# Mutations in an antibody Fv against a bacterial thioredoxin family protein

The target was a bacterial thioredoxin family protein.

Target sequence: MNKNKLRIELLLASPPTGKCQKLLNMVESIKDEVDRDVKLDVYFAGSSNTKTPSEGYKKAVRSKRIRIPASFVNGEKFSEKKIPKKEDFINKISQY

Starting Fv, with heavy (H:) and light (L:) chains each numbered sequentially: VH: EVQLVESGGGLVQPGGSLRLSCAASGFTISGRDMTWVRQAPGKGLEWVSVIYGKGSTYYADSVKGRFTISRHNSKNTLFLQMNSLRAEDTAVYYCARMGINPESHVWGQGTTVTVSS VL: DIQMTQSPSSLSASVGDRVTITCRASQSILQLLNWYQQKPGKAPKLLIFAASKLLTGAPSRFSGSGSGTDFTLTISSLQPEDFATYYCQQYYSTGSYTFGQGTKLEIK

Computed backbone of the complex, before any changes:
């Protein structure tokens, strides 16, 4: 049960263009390919959000050094600024 | 409780067609990644095809254009339509759930396809 | 397609031996590699996933290692029930789950 659930959190610019849109598109593709119950939460820098972020997300953002776009897998920061390769993202997911 | 049961294997002539079925119980195949893997007599495992949860399909080069993977969600059944069969397609065909979530891996016991004059 | 090459093709060993089987990928597959055990007349069983993670319930004498192109399955002390054929399998590429040719482990 817990192993089948996956939470992905993205911190993007608003509106998401360039690298942010590329990361969003990649994560949507990953959601469609993995055999997991995926919850995708997208947060926009400088905007309030109505979702409850993970504790790991809150700790990372509190540092004020998170560079956009950023991604988190089950509350653990996975990428910032540079877009990971899709295969690296899937490799990270396989660890959970 | 989780099971996959293949059926539809048999003897068929070269150029013929056959449809394999894989009935799932203990989980629903809707939204899940499902796979066919085959094993020729005395040989190793060969991946054949996958259907992802959203419906995207992929095939090994050796079967592309001849085989079609599909599923029927209300029957909870996976299918492999095999056309233009060749002698080298002779194998035990397994259906499996073998995505990146290791705890959900399950294999059927296989169904035998023999392609021979 | 990513080619997976196992070594050796077959191996004779005695109960209690330490056994090592290797698998090489034609390109980096990160850690996206499974190991399976197959006994005659049976479907394969997953042993190791993500190159090194032991499936719950698998014997602790099995371990996996490697990243990139070179991977190893190790059985630390061979038991009678371990005589089987072992396969590595990559899941790096979308829509491609290629297997190695297999390693048959036989009793000496």

Nothing was measured in the laboratory; all structures and effects on binding are model predictions.

## 1. H:R32->P

The mutation H:R32->P, in CDR-H1, was predicted to impair binding severely. The arginine had formed a salt bridge with D35 of the target (target residues carry no prefix), whereas the variant could not be placed reliably. Proline removes the charge and restricts the backbone, and either change may have unsettled the loop.

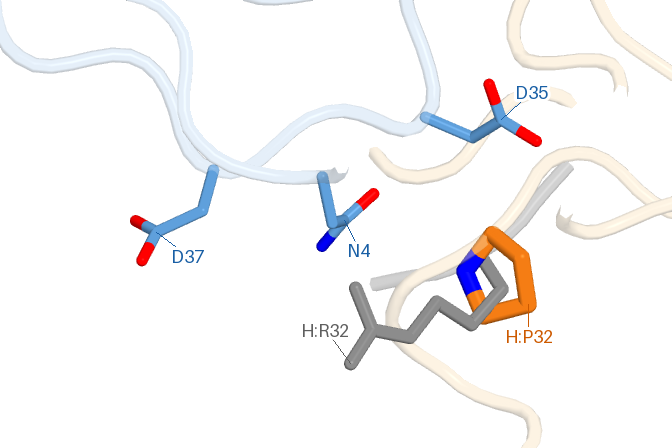
H:R32->P near target N4, D35 and D37, with the old side chain gray, the new one orange and the target's residues blue. Dashes in these pictures mark polar contacts in a single prediction; the text counts only contacts that most of the models share.

## 2. H:D33->L and H:M98->I

Together, H:D33->L and H:M98->I came out ahead in the prediction and became the baseline. The CDR-H1 aspartate had placed its negative charge close to D35; leucine kept the packing there and added a backbone hydrogen bond. Relief of repulsion is a plausible explanation. Neither side chain at H:98 touched the target steadily, although an indirect contribution cannot be excluded.

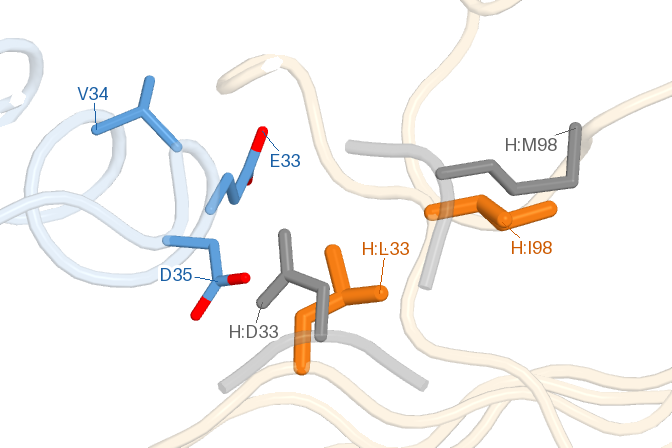
H:D33->L and H:M98->I with target E33, V34 and D35.

## 3. H:Y52->M, H:K54->R and L:Q31->H

Combining H:Y52->M, H:K54->R and L:Q31->H left the design far behind the baseline in the prediction. In CDR-H2, the tyrosine had rested on E33 and the lysine on D32, while the CDR-L1 glutamine had hydrogen-bonded to N91. No dependable complex emerged, and the damage could not be traced to any single mutation.

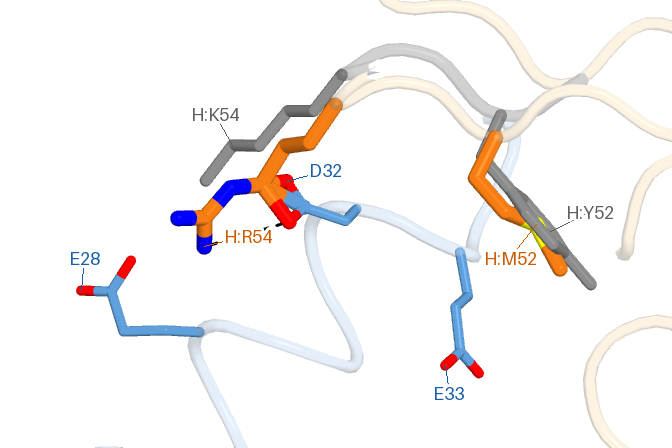
H:K54->R and H:Y52->M beside target E28, D32 and E33.

## 4. H:E103->Y

Predicted binding improved greatly with H:E103->Y, which was carried forward. The CDR-H3 glutamate had made no lasting contact in the baseline. Tyrosine lay against K3, R36 and Y96 and hydrogen-bonded to the backbone of Y96, while nearby H:N101 gained a bond to the backbone of D35. The ring probably supplied a broad packing surface for these long target side chains.

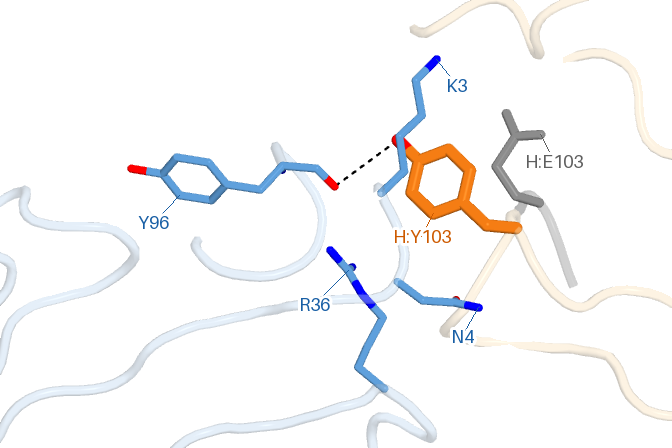
H:E103->Y among target K3, N4, R36 and Y96.

## 5. H:S56->N

With H:S56->N, predicted binding was essentially unchanged, and the baseline was retained. Neither serine nor asparagine at this CDR-H2 position engaged the target consistently, which probably explains the neutral result.

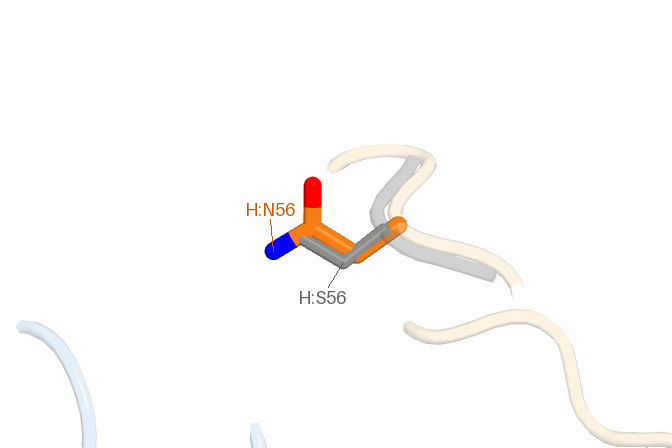
H:S56->N, with no target residue near enough to draw.

## 6. H:K54->S and H:I100->V

The pair H:K54->S and H:I100->V fell far behind in the prediction. In the baseline, the lysine had by now formed a salt bridge with E28 alongside its contacts with D32, and the CDR-H3 isoleucine packed against V34 and I90. The variant had no reliable binding geometry. Shorter side chains may have lacked the reach for either site, though their effects were not separated.

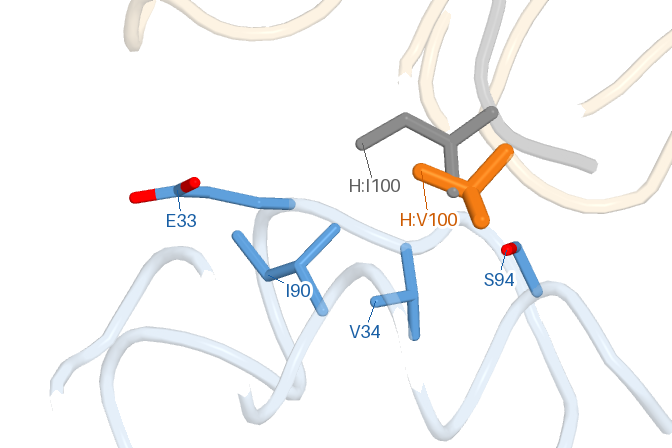
H:I100->V facing target E33, V34, I90 and S94.

## 7. H:I100->L and L:Y91->I

H:I100->L with L:Y91->I was predicted to improve binding, and both entered the baseline. Leucine preserved the packing on V34 and I90 and extended it to E33. In CDR-L3, the tyrosine had only grazed S94, and isoleucine made no persistent contact. L:Q31 also gained a hydrogen bond to Q95. Leucine's different branching may have fitted the site better, but the credit belongs to the pair.

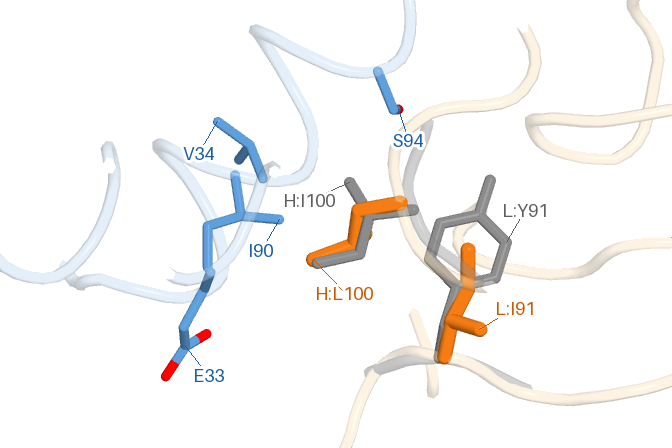
H:I100->L and L:Y91->I with target E33, V34, I90 and S94.

## 8. H:L33->Y, H:L100->R and H:Y103->F

The triple mutation H:L33->Y, H:L100->R and H:Y103->F came out ahead in the prediction and replaced the baseline. Tyrosine at H:33 maintained leucine's contacts with D35. Arginine at H:100 made a salt bridge with E33 while still lying against V34 and I90, a dual role suited to its charged tip and aliphatic stem. Phenylalanine gave up the contacts with Y96 but stayed on K3, N4 and R36, suggesting that the ring mattered more than the hydroxyl. Individual contributions remained unresolved.

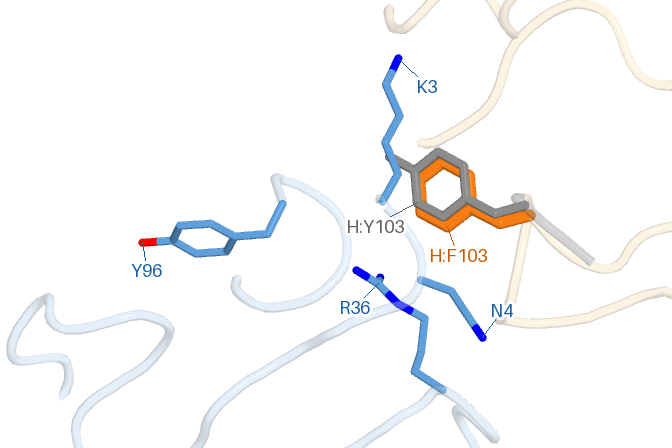
H:Y103->F alongside target K3, N4, R36 and Y96.

## 9. H:G53->S, L:L30->E and L:A50->G

A large impairment of binding was predicted for H:G53->S, L:L30->E and L:A50->G together. The Fv shifted on the target, and H:53 exchanged a backbone hydrogen bond to D32 for one to E33. L:30 lost its packing on E87, D88 and N91, L:50 left S94, and the salt bridge from H:K54 to E28 disappeared. Glutamate may have been repelled by the acidic E87 and D88, although the other mutations could also have driven the shift.

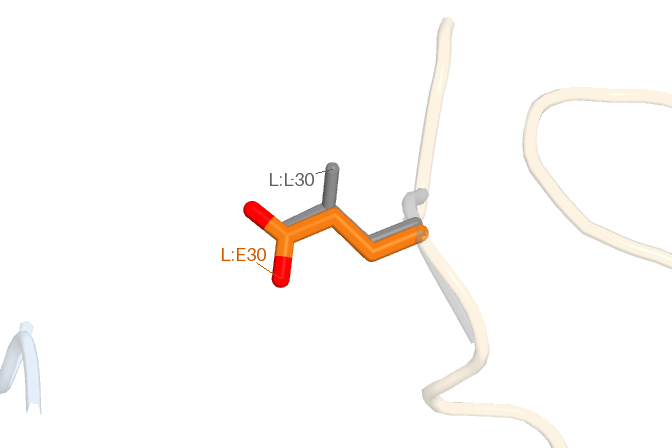
L:L30->E, with the old binder laid onto the new pose and no target residue close enough to draw.

## 10. H:Y52->R and L:T56->D

H:Y52->R and L:T56->D jointly came out behind in the prediction. Despite its complementary charge, arginine did not take over the tyrosine's contact with E33. In CDR-L2, threonine's hydrogen bond to K3 gave way to a marginal contact from aspartate. H:K54 switched its salt bridge from E28 to D32, and H:G53 lost its bond to D32. Opposite charges apparently did not compensate for a poorer fit.

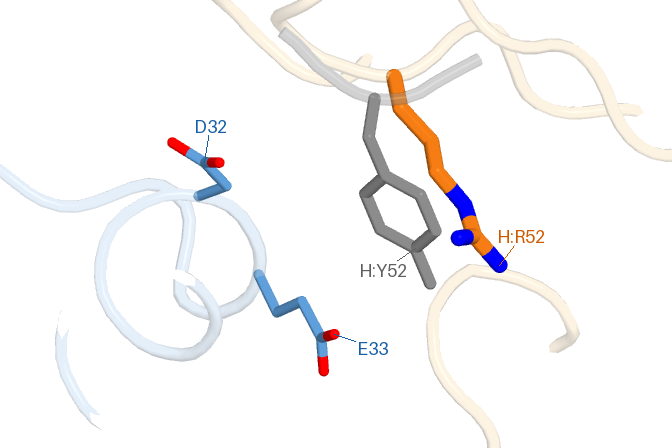
H:Y52->R next to target D32 and E33.

## 11. H:N101->I, L:L30->H and L:Q31->Y

Introducing H:N101->I, L:L30->H and L:Q31->Y was predicted to impair binding greatly. The asparagine had hydrogen-bonded to N4 and the backbone of D35, the leucine had covered E87, D88 and N91, and the glutamine had bonded to N91 and Q95. The variant's placement was uncertain. Isoleucine cannot form side-chain hydrogen bonds, and the new rings may have crowded CDR-L1.

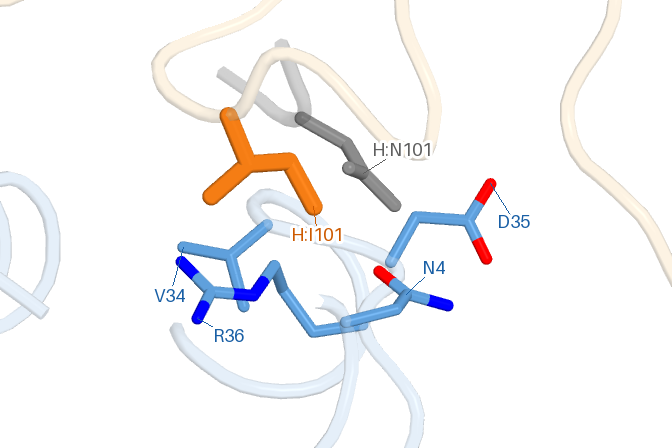
H:N101->I near target N4, V34, D35 and R36, with the variant laid onto the earlier design's pose.

## 12. H:Y52->N and L:Q31->L

The prediction placed H:Y52->N with L:Q31->L far behind the baseline. Asparagine lost the contact with E33, and H:G53 and H:K54 rearranged as in trial 10, suggesting that the tyrosine helped position CDR-H2. Leucine at L:31 retained the backbone hydrogen bond to N91 but, lacking an amide, lost the bond to Q95.

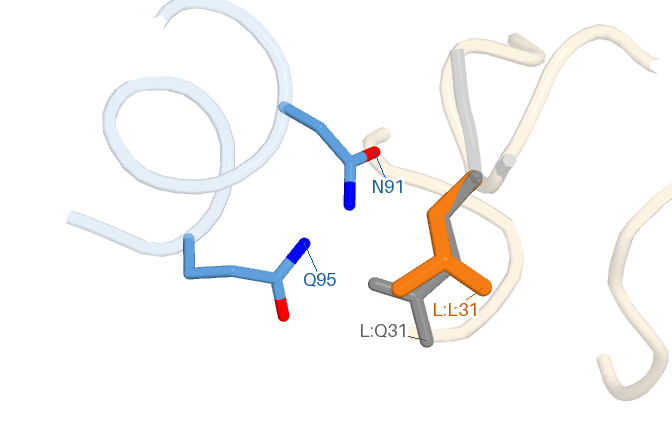
L:Q31->L opposite target N91 and Q95.

## 13. L:L32->R and L:Y92->R

Predicted binding was heavily impaired by L:L32->R and L:Y92->R. The leucine had packed against I90 and N91, and the tyrosine against E87; with both replaced, no credible arrangement was found. Although this target helix carries acidic residues, burying a charge beside I90 may have been costly.

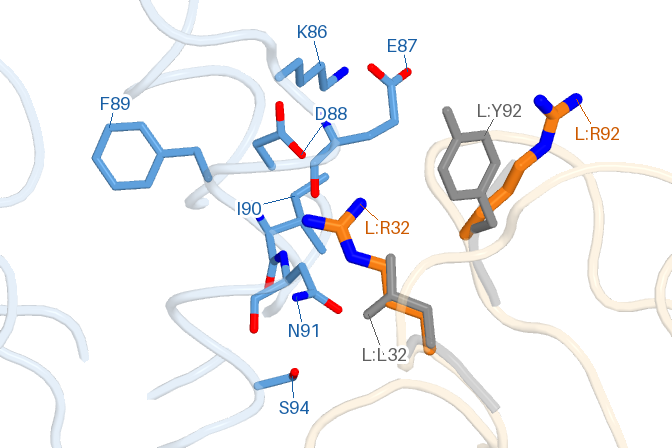
L:L32->R and L:Y92->R near target E87, I90 and N91, with the variant laid onto the earlier design's pose.

## 14. H:R97->F and L:L30->R

The variant carrying H:R97->F and L:L30->R came out far behind in the prediction. Phenylalanine could not reproduce the CDR-H3 arginine's salt bridge with D35. Arginine at L:30 might have paired with E87 or D88, where leucine had packed, but the modelled complex was too uncertain to show this. Either mutation could have been responsible.

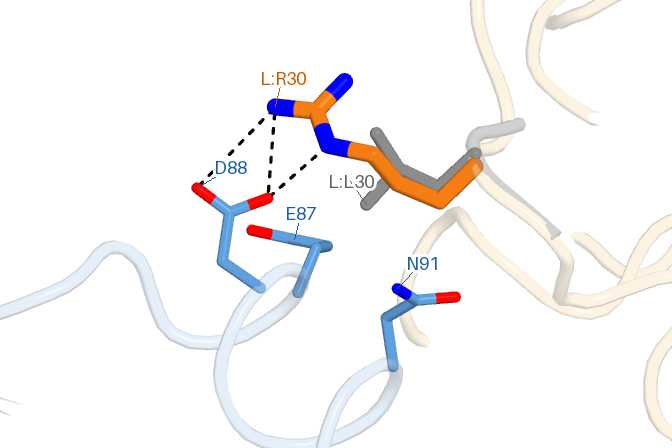
L:L30->R beside target E87, D88 and N91.

## 15. H:K54->Y and H:F103->R

H:K54->Y together with H:F103->R was predicted to impair binding sharply. No trustworthy pose resulted. Tyrosine removed the charge that had paired with E28, while arginine replaced the ring on K3, N4 and R36, where repulsion from the basic residues was plausible.

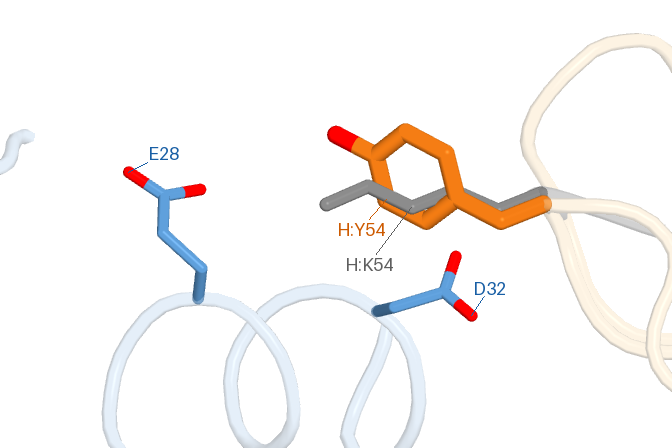
H:K54->Y near target E28 and D32, with the variant laid onto the earlier design's pose.

## The final design

The best design was that of trial 8, which came out far ahead of the start in the prediction and had a confidently modelled interface. Relative to the start, it carried H:D33->Y, H:M98->I, H:I100->R, H:E103->F and L:Y91->I.

Final sequence: VH: EVQLVESGGGLVQPGGSLRLSCAASGFTISGRYMTWVRQAPGKGLEWVSVIYGKGSTYYADSVKGRFTISRHNSKNTLFLQMNSLRAEDTAVYYCARIGRNPFSHVWGQGTTVTVSS VL: DIQMTQSPSSLSASVGDRVTITCRASQSILQLLNWYQQKPGKAPKLLIFAASKLLTGAPSRFSGSGSGTDFTLTISSLQPEDFATYYCQQIYSTGSYTFGQGTKLEIK

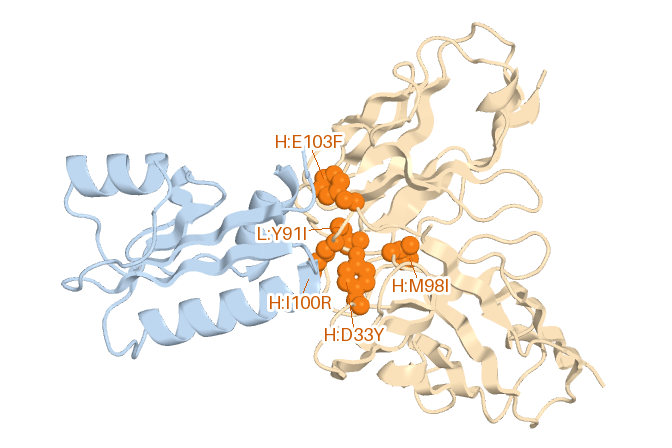
The final complex, with the target pale blue, the binder pale orange and side chains that differ from the start as orange spheres.

## What the target wants from a binder

Along the acidic stretch from E28 to D35, the predictions favored positive side chains at particular places: H:K54 toward E28, H:R97 toward D35, and H:R100 toward E33 with its stem on V34 and I90. They also favored an uncharged residue at H:33 and, most clearly, an aromatic ring at H:103 against K3, N4 and R36.

Against the helix bearing E87 to Q95, the favored designs kept nonpolar or aromatic packing from L:L30, L:L32 and L:Y92, with an amide at L:31. They also retained H:Y52 on E33 and the hydrogen bonds of H:N101. These positions were changed only in combination, so their individual importance is less certain.

The predictions argued against proline at H:32 and, more tentatively, against like charges near D35 or R36, loss of H:K54, and replacing an established packing contact with arginine merely because an acidic residue lay nearby.